Scientist: A lysine on one of the target's helices meets both an asparagine and an aspartate from the nanobody's CDR3. That target is a DUF1433 domain-containing protein from Listeria booriae, possibly just one domain of it.

Target sequence: MHNKNVEEEAYWDKQKERITLFLKYNYEGVDKITFEDTYKLPTGTVGIDGYVNDDKELDFSADIDSGMNFEAGGSTSAKLADMSKKEYRVKKKTVSDILKENNSINN

Starting nanobody: QVQLQESGGGLVQAGGSLRLSCAASRSISDLILTNWYRQPPGMQRELVATITNSGLLVYADSVKGRFTISRDRARNTVYLQMNSLKPEDTGVYYCNADLNLRGSRSIDNYWGQGTQVTVSS

Here is the predicted structure of the unmutated complex.
Amino acid sequence: MHNKNVEEEAYWDKQKERITLFLKYNYEGVDKITFEDTYKLPTGTVGIDGYVNDDKELDFSADIDSGMNFEAGGSTSAKLADMSKKEYRVKKKTVSDILKENNSINN
Amino acid sequence: QVQLQESGGGLVQAGGSLRLSCAASRSISDLILTNWYRQPPGMQRELVATITNSGLLVYADSVKGRFTISRDRARNTVYLQMNSLKPEDTGVYYCNADLNLRGSRSIDNYWGQGTQVTVSS
């Protein structure tokens, strides 16, 4: 049914928005993001691979726990990790943390 | 494919206000994120504010409480209202947009030409 395709597209559109926000907030110099394949692990974790700035050495995997939205899960290559903002080199802000810090000022 | 045109920059005294505009050549409802960056003299570009397609707002710590990002869908324009300006806010301000083209897994990034903001003490 095309309704399931629409729901899956909406799900990944939402996750891509969240991943894009996460990358731009936590890293310096992130411009273009290319998403590659999605995957599903036996544990129910889903995810998507990608890379930034047309450089496949600046690659990442974004992992999403079953039933959740993207927060900060997954991994980055060493080269992409080197682009971390100074304050976030040890621990990245989750998408929920980013939004929570801004909720008190928004409409 | 989107063209972005910034306006509203200029010279202002500390404590003053400016409103930057970013006019887009396509519906801003098609943009996944719209961002304002700035480049202070002799420094790298830094993210200032973001508005997501779903309407979520994010600010850099240095501007939180002073700057407001907003949009007007009818005019295909995103704004940055800058209040309580400081000399440290001086720089070239760039509009930047993230667009997912139909049929593409890439989120392509587009830059405007920039508008100068100078805050004198």

Numbering runs sequentially along each chain, with no antibody scheme. How do the two fit together?

Colleague: The structures and binding effects here all come from a model, with no assay behind them. The lysine is target K24, held by binder N96 and D98. Farther along CDR3, binder R105 and I107 make backbone hydrogen bonds with a target strand at F35 and I33. CDR1 and CDR2 lie against helical residues, including target E17, T20, L21 and L99.

Scientist: Do T50->V and I107->Y together strengthen the nanobody's predicted binding?

Colleague: No, predicted binding gets weaker, and we keep the starting design. In CDR2, V50 rests on target L21, which threonine only grazes. In CDR3, Y107 keeps the contact with target F35 and reaches K16, but loses the backbone hydrogen bond to I33. The ring may be too bulky for close strand pairing, though either replacement could be responsible.

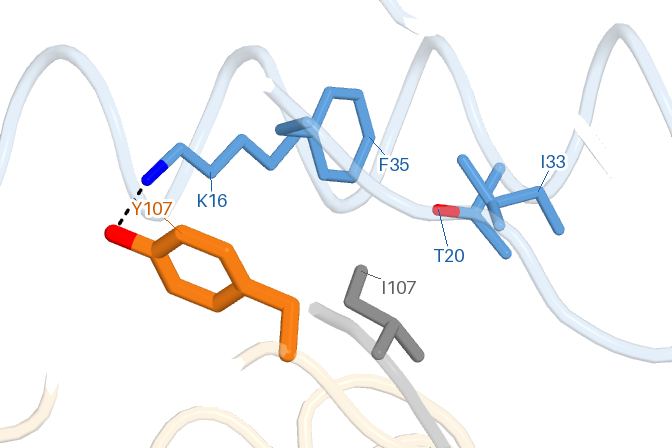
I107->Y among target K16, T20, I33 and F35, with the old side chain gray, the new one orange and target residues blue. In every panel, a dashed line is a polar contact in that particular model; the description keeps to bonds found in a majority of the models.

Scientist: Would you expect N53->T with R105->V to help it engage the target?

Colleague: No, the pair should hinder engagement. CDR2 position 53 hardly reaches target E17 either way. V105 keeps the backbone bond to target F35 but gives up arginine's contacts with E36 and its salt bridge to D37. Binder S106 also loses its hydrogen bond to target T34. A short, uncharged side chain seems a poor match for that acidic stretch.

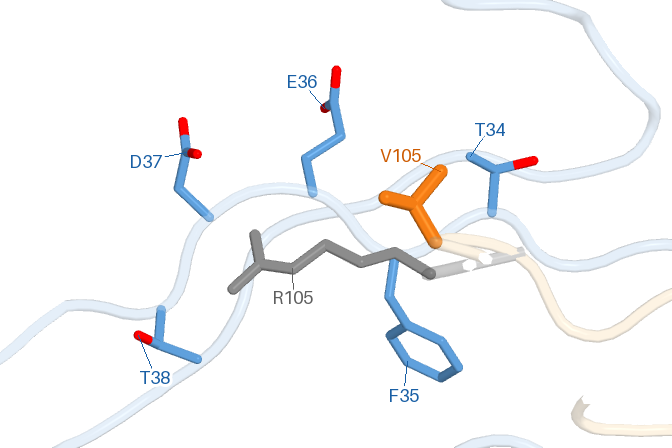
R105->V beside target T34, F35, E36, D37 and T38.

Scientist: What's the binding outcome of L56->D plus I107->V?

Colleague: A predicted improvement, making this the working design. In CDR2, D56 still lies against target L99, while the smaller V107 preserves both the backbone bond to target I33 and the contact with F35. Binder L33, R102 and W111 pick up target L21, E9 and D31, respectively, while binder T52 and S54 let go of E17. The replaced residues keep their partners, so the contacts offer no clear reason for the gain.

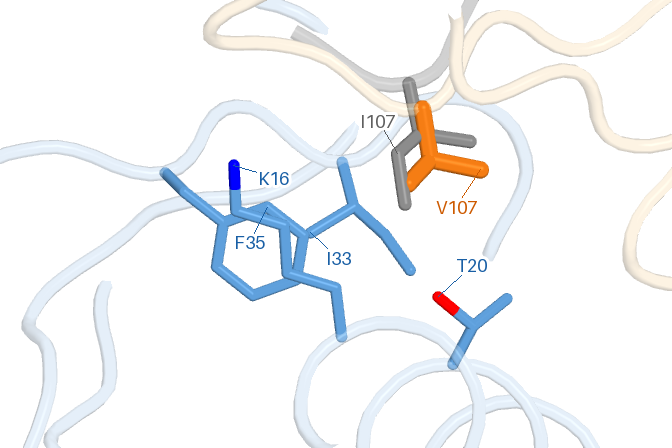
I107->V with target K16, T20, I33 and F35.

Scientist: Is combining D56->R, L57->I and S106->H likely to strengthen binding?

Colleague: No, it probably weakens it greatly, and the model cannot place the binder reliably. In the working design, D56 touches target L99, L57 grazes N102, and S106 sits against T34. The variant reverses a charge in CDR2 and adds a ring beside the target strand, but without a trustworthy structure I can't single out a cause.

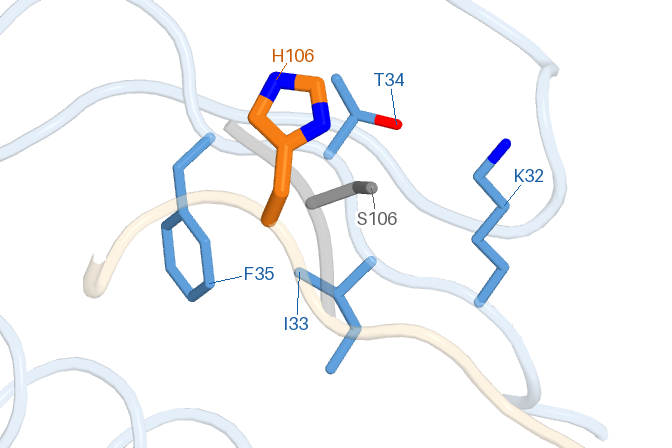
S106->H laid onto the earlier design's pose, near target K32, I33, T34 and F35.

Scientist: Is the N100->R variant predicted to bind more weakly than the working design, or more strongly?

Colleague: More strongly, most likely, so we carry it forward. This CDR3 asparagine makes a hydrogen bond with target D13, and arginine turns that into a salt bridge. Binder T52 and S54 also regain target E17, though N96 loses its bond to K24. The new charge pair apparently outweighs bringing a positive group close to target K16.

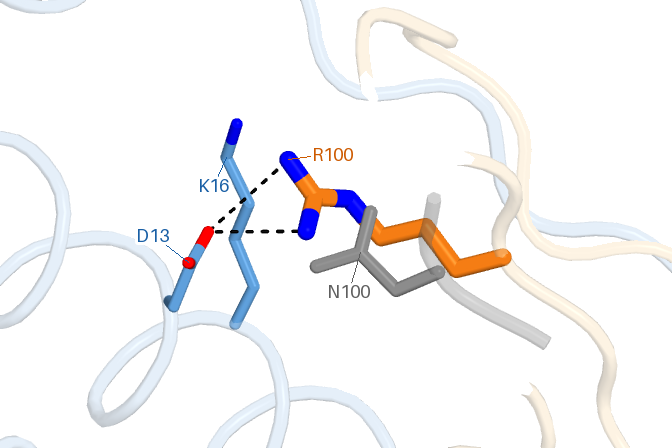
N100->R beside target D13 and K16.

Scientist: Does the combination of D56->L, R100->K and D108->V reduce the computed affinity?

Colleague: Yes, it reduces predicted affinity. L56 still touches target L99 and removes a negative charge near E17. However, K100 misses the salt bridge to target D13 while staying close to K16, and V108 in CDR3 touches target K32 without aspartate's salt bridge. Binder K64 loses one with target E101 too. Those lost charge pairs plausibly outweigh the relief near E17.

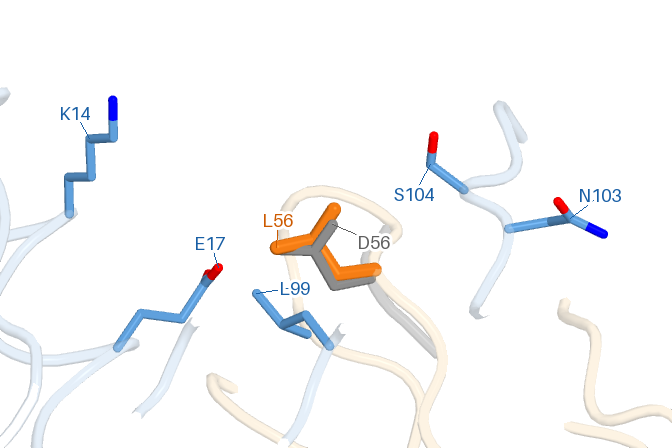
D56->L among target K14, E17, L99, N103 and S104.

Scientist: Does S106->E strengthen modelled binding?

Colleague: No, predicted binding stays about the same, so serine stays. It only brushes target K32, I33 and T34, whereas glutamate lies along K32 and forms a salt bridge. Binder R102 gains another with target E9, but T52 loses E17. Since binder D108 already pairs with K32, a second acid may have little to add.

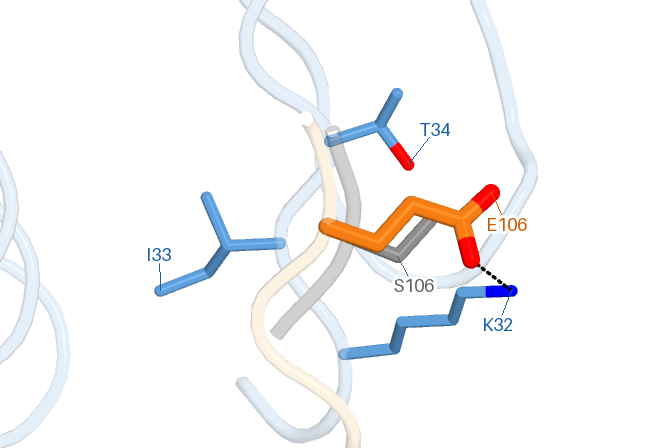
S106->E next to target K32, I33 and T34.

Scientist: Would you expect Y59->R, R105->I and N109->M to help engagement?

Colleague: No, they should hinder it severely. In CDR2, R59 keeps the backbone bond to target N102 but loses tyrosine's packing there. I105 keeps its backbone bond to target F35 and adds contact with T34. In CDR3, N109 touches only target D31, while methionine spreads across K24 and V30 through I33. These contacts don't explain so large a drop, although a long hydrophobic chain may sit poorly among those charges.

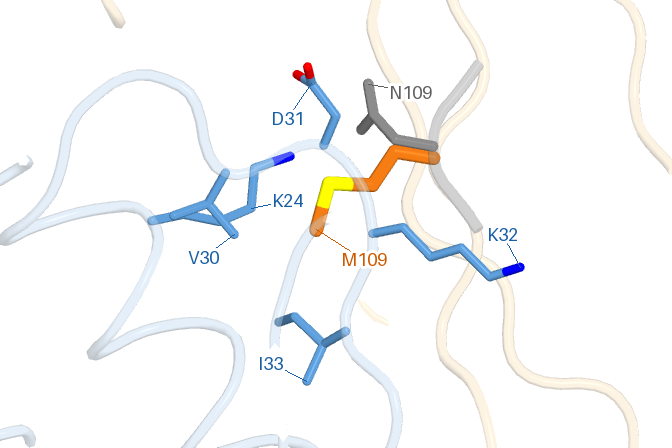
N109->M with target K24, V30, D31, K32 and I33.

Scientist: What's the outcome of I32->F, D98->N and S106->R?

Colleague: A large predicted reduction, with no dependable bound structure. In the working design, I32 in CDR1 rests on target E17 and T20, and binder D98 forms a salt bridge with K24. Phenylalanine could crowd that helix, asparagine removes the charge, and arginine at 106 might repel target K32. Any of these could contribute.

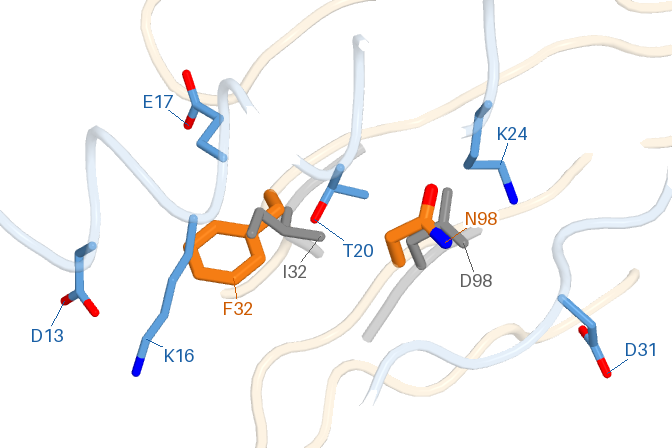
I32->F and D98->N with target D13, K16, E17, T20, K24 and D31.

Scientist: Are L33->A, L57->G and N109->Y likely to strengthen binding?

Colleague: No, they probably weaken it sharply, and the model finds no convincing way to seat the binder. L33 in CDR1 covers target T20, L21 and K24, a surface alanine is too short to fill. Glycine could loosen CDR2 where L57 skims target N102 through I105, and tyrosine adds bulk where N109 meets target D31. Their effects can't be separated.

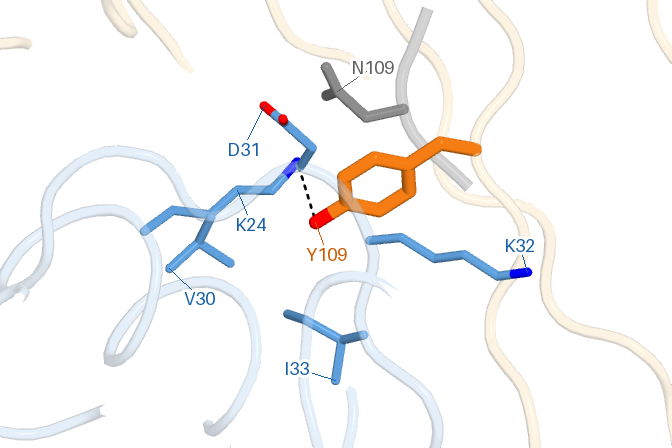
N109->Y near target K24, V30, D31, K32 and I33.

Scientist: Would a variant with L33->I and R105->F be expected to bind more weakly or more strongly?

Colleague: Far more weakly, most likely, and its placement is uncertain. Isoleucine branches closer to the backbone than leucine, which could spoil the fit against target T20, L21 and K24. Phenylalanine puts a hydrophobic ring near target E36 and D37, where R105 pairs with the backbone of F35. Neither explanation is tested alone.

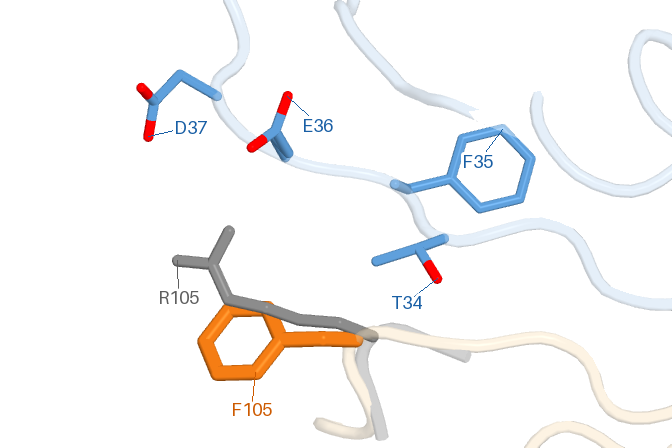
R105->F beside target T34, F35, E36 and D37.

Scientist: Does N53->K with N109->G reduce the modelled affinity?

Colleague: No, it raises predicted affinity, and both enter the working design. K53, like asparagine, only just reaches target E17 here. G109 trades packing against target D31 for a hydrogen bond between their backbones, perhaps because glycine lets the loop approach closely. Binder N96 regains target K24, while T52 and S54 lose E17. The credit belongs to the pair.

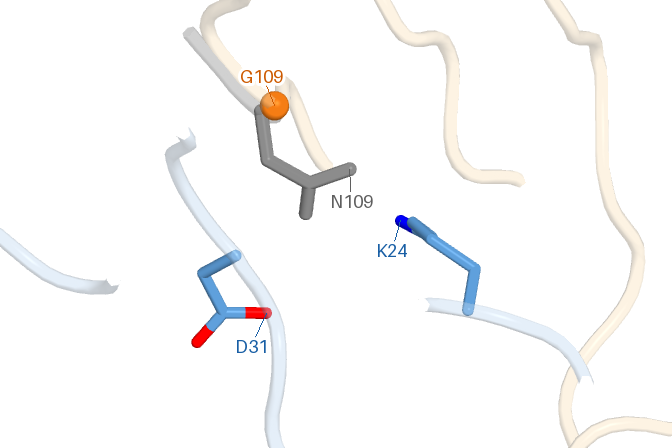
N109->G with target K24 and D31.

Scientist: Does R102->N strengthen predicted binding?

Colleague: No, modelled binding is essentially unchanged, and arginine stays. Neither side chain at this CDR3 position holds a lasting target contact in this comparison, which probably explains the tolerance. Binder S106 gains a hydrogen bond to target T34 without apparent benefit.

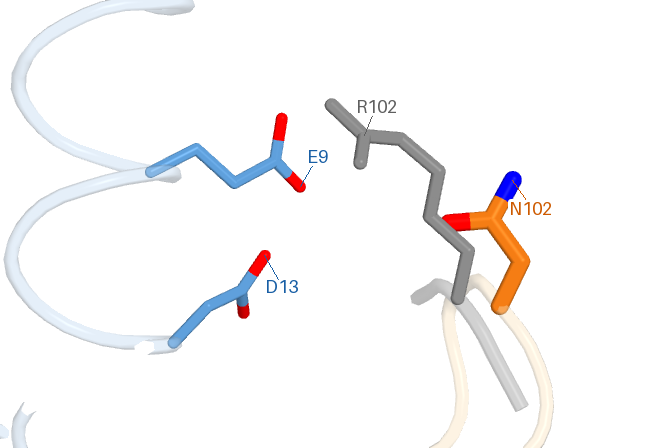
R102->N shown with target E9 and D13.

Scientist: Would you expect S106->P and G109->L to help engagement?

Colleague: No, they should hinder it badly, and no credible complex emerges. Serine only brushes the target strand, but proline constrains the backbone between binder R105 and V107, which both pair with it. Leucine adds bulk where G109 bonds to the backbone of target D31. Either could disturb the pairing.

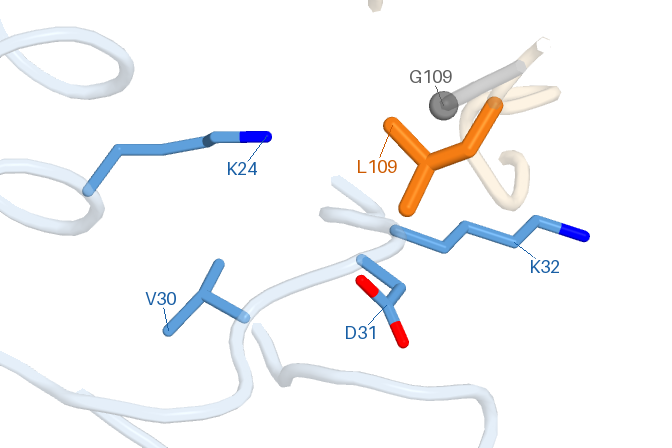
G109->L laid onto the earlier design's pose, near target K24, V30, D31 and K32.

Scientist: What's the binding outcome of Y59->I, S106->E and D108->N?

Colleague: An improvement in the prediction, so all three carry forward. I59 loses tyrosine's backbone bond to target N102 and scarcely touches it. E106 reaches past serine's glancing contacts to form a salt bridge with target K32, while N108 still touches that lysine but gives up its own bridge. Since S106->E alone is neutral in an earlier design, K32 may be best served by a single acid, although I59 could also contribute.

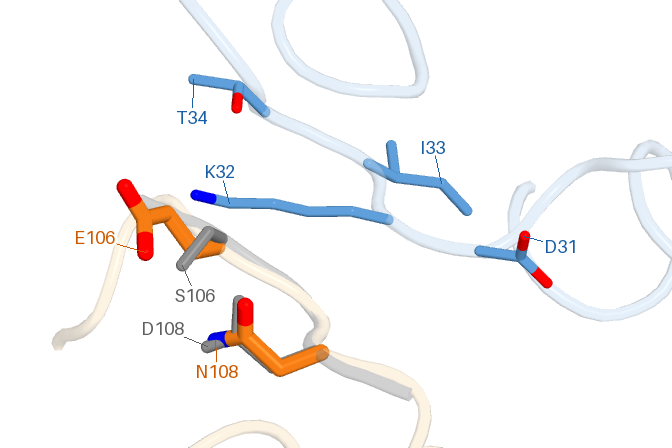
S106->E and D108->N with target D31, K32, I33 and T34.

Scientist: Is R100->T likely to strengthen binding?

Colleague: No, it probably weakens it. Arginine bridges to target D13 and lies against K16, while threonine keeps no consistent contact. Binder I32 and L33 also lose target T20 and K24, respectively. Reach and charge geometry both seem to matter, since asparagine makes only a hydrogen bond and lysine misses the bridge.

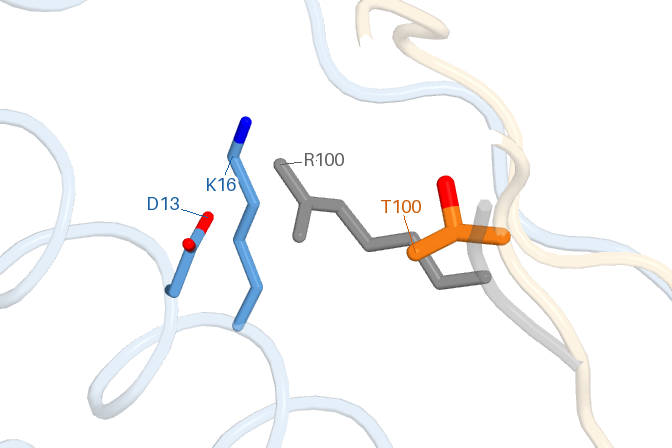
R100->T beside target D13 and K16.

Scientist: Is the K53->Y variant predicted to bind more weakly or more strongly?

Colleague: Much more weakly, most likely. In the current working design, K53 forms a salt bridge with target E17. Tyrosine makes only slight contact there, and binder L33 loses target K24. The missing charge pair probably contributes, but earlier designs manage with asparagine, so the ring's bulk may also matter.

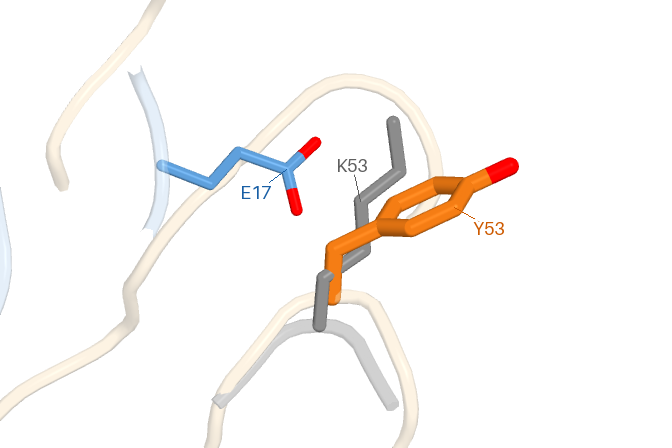
K53->Y beside target E17.

Scientist: Which design comes out best, and what does this target want?

Colleague: The working design, carrying N53->K, L56->D, Y59->I, N100->R, S106->E, I107->V, D108->N and N109->G. It is predicted to bind far better than the start, with a confidently modelled interface.

Best sequence: QVQLQESGGGLVQAGGSLRLSCAASRSISDLILTNWYRQPPGMQRELVATITKSGDLVIADSVKGRFTISRDRARNTVYLQMNSLKPEDTGVYYCNADLRLRGSREVNGYWGQGTQVTVSS

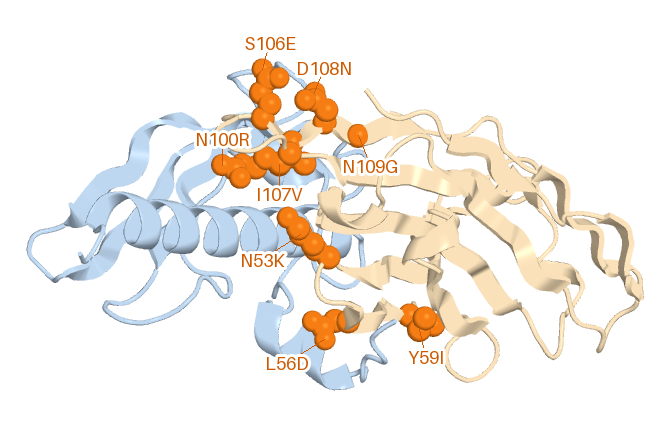
The whole final complex, with the target pale blue, the binder pale orange and side chains that differ from the start as orange spheres.

Colleague: The predictions favor matching the target's charges: binder R100 for target D13, K53 for E17, D98 with N96 for K24, and E106 beside a neutral N108 for K32. Single replacements support R100 and K53 most directly. Aliphatic side chains supply packing, with binder I32 and L33 on the helix around target T20, and V58 on target Y25 and I98.

They also favor preserving the backbone pairing of binder R105, V107 and G109 with target F35, I33 and D31. That suggests arginine at 105, a compact branched residue at 107 and glycine at 109. Avoid tyrosine at 53 and short side chains at 100. On the less direct evidence of combined replacements, also avoid changing L33, or using hydrophobic residues at 105, proline at 106 or bulky ones at 107 and 109.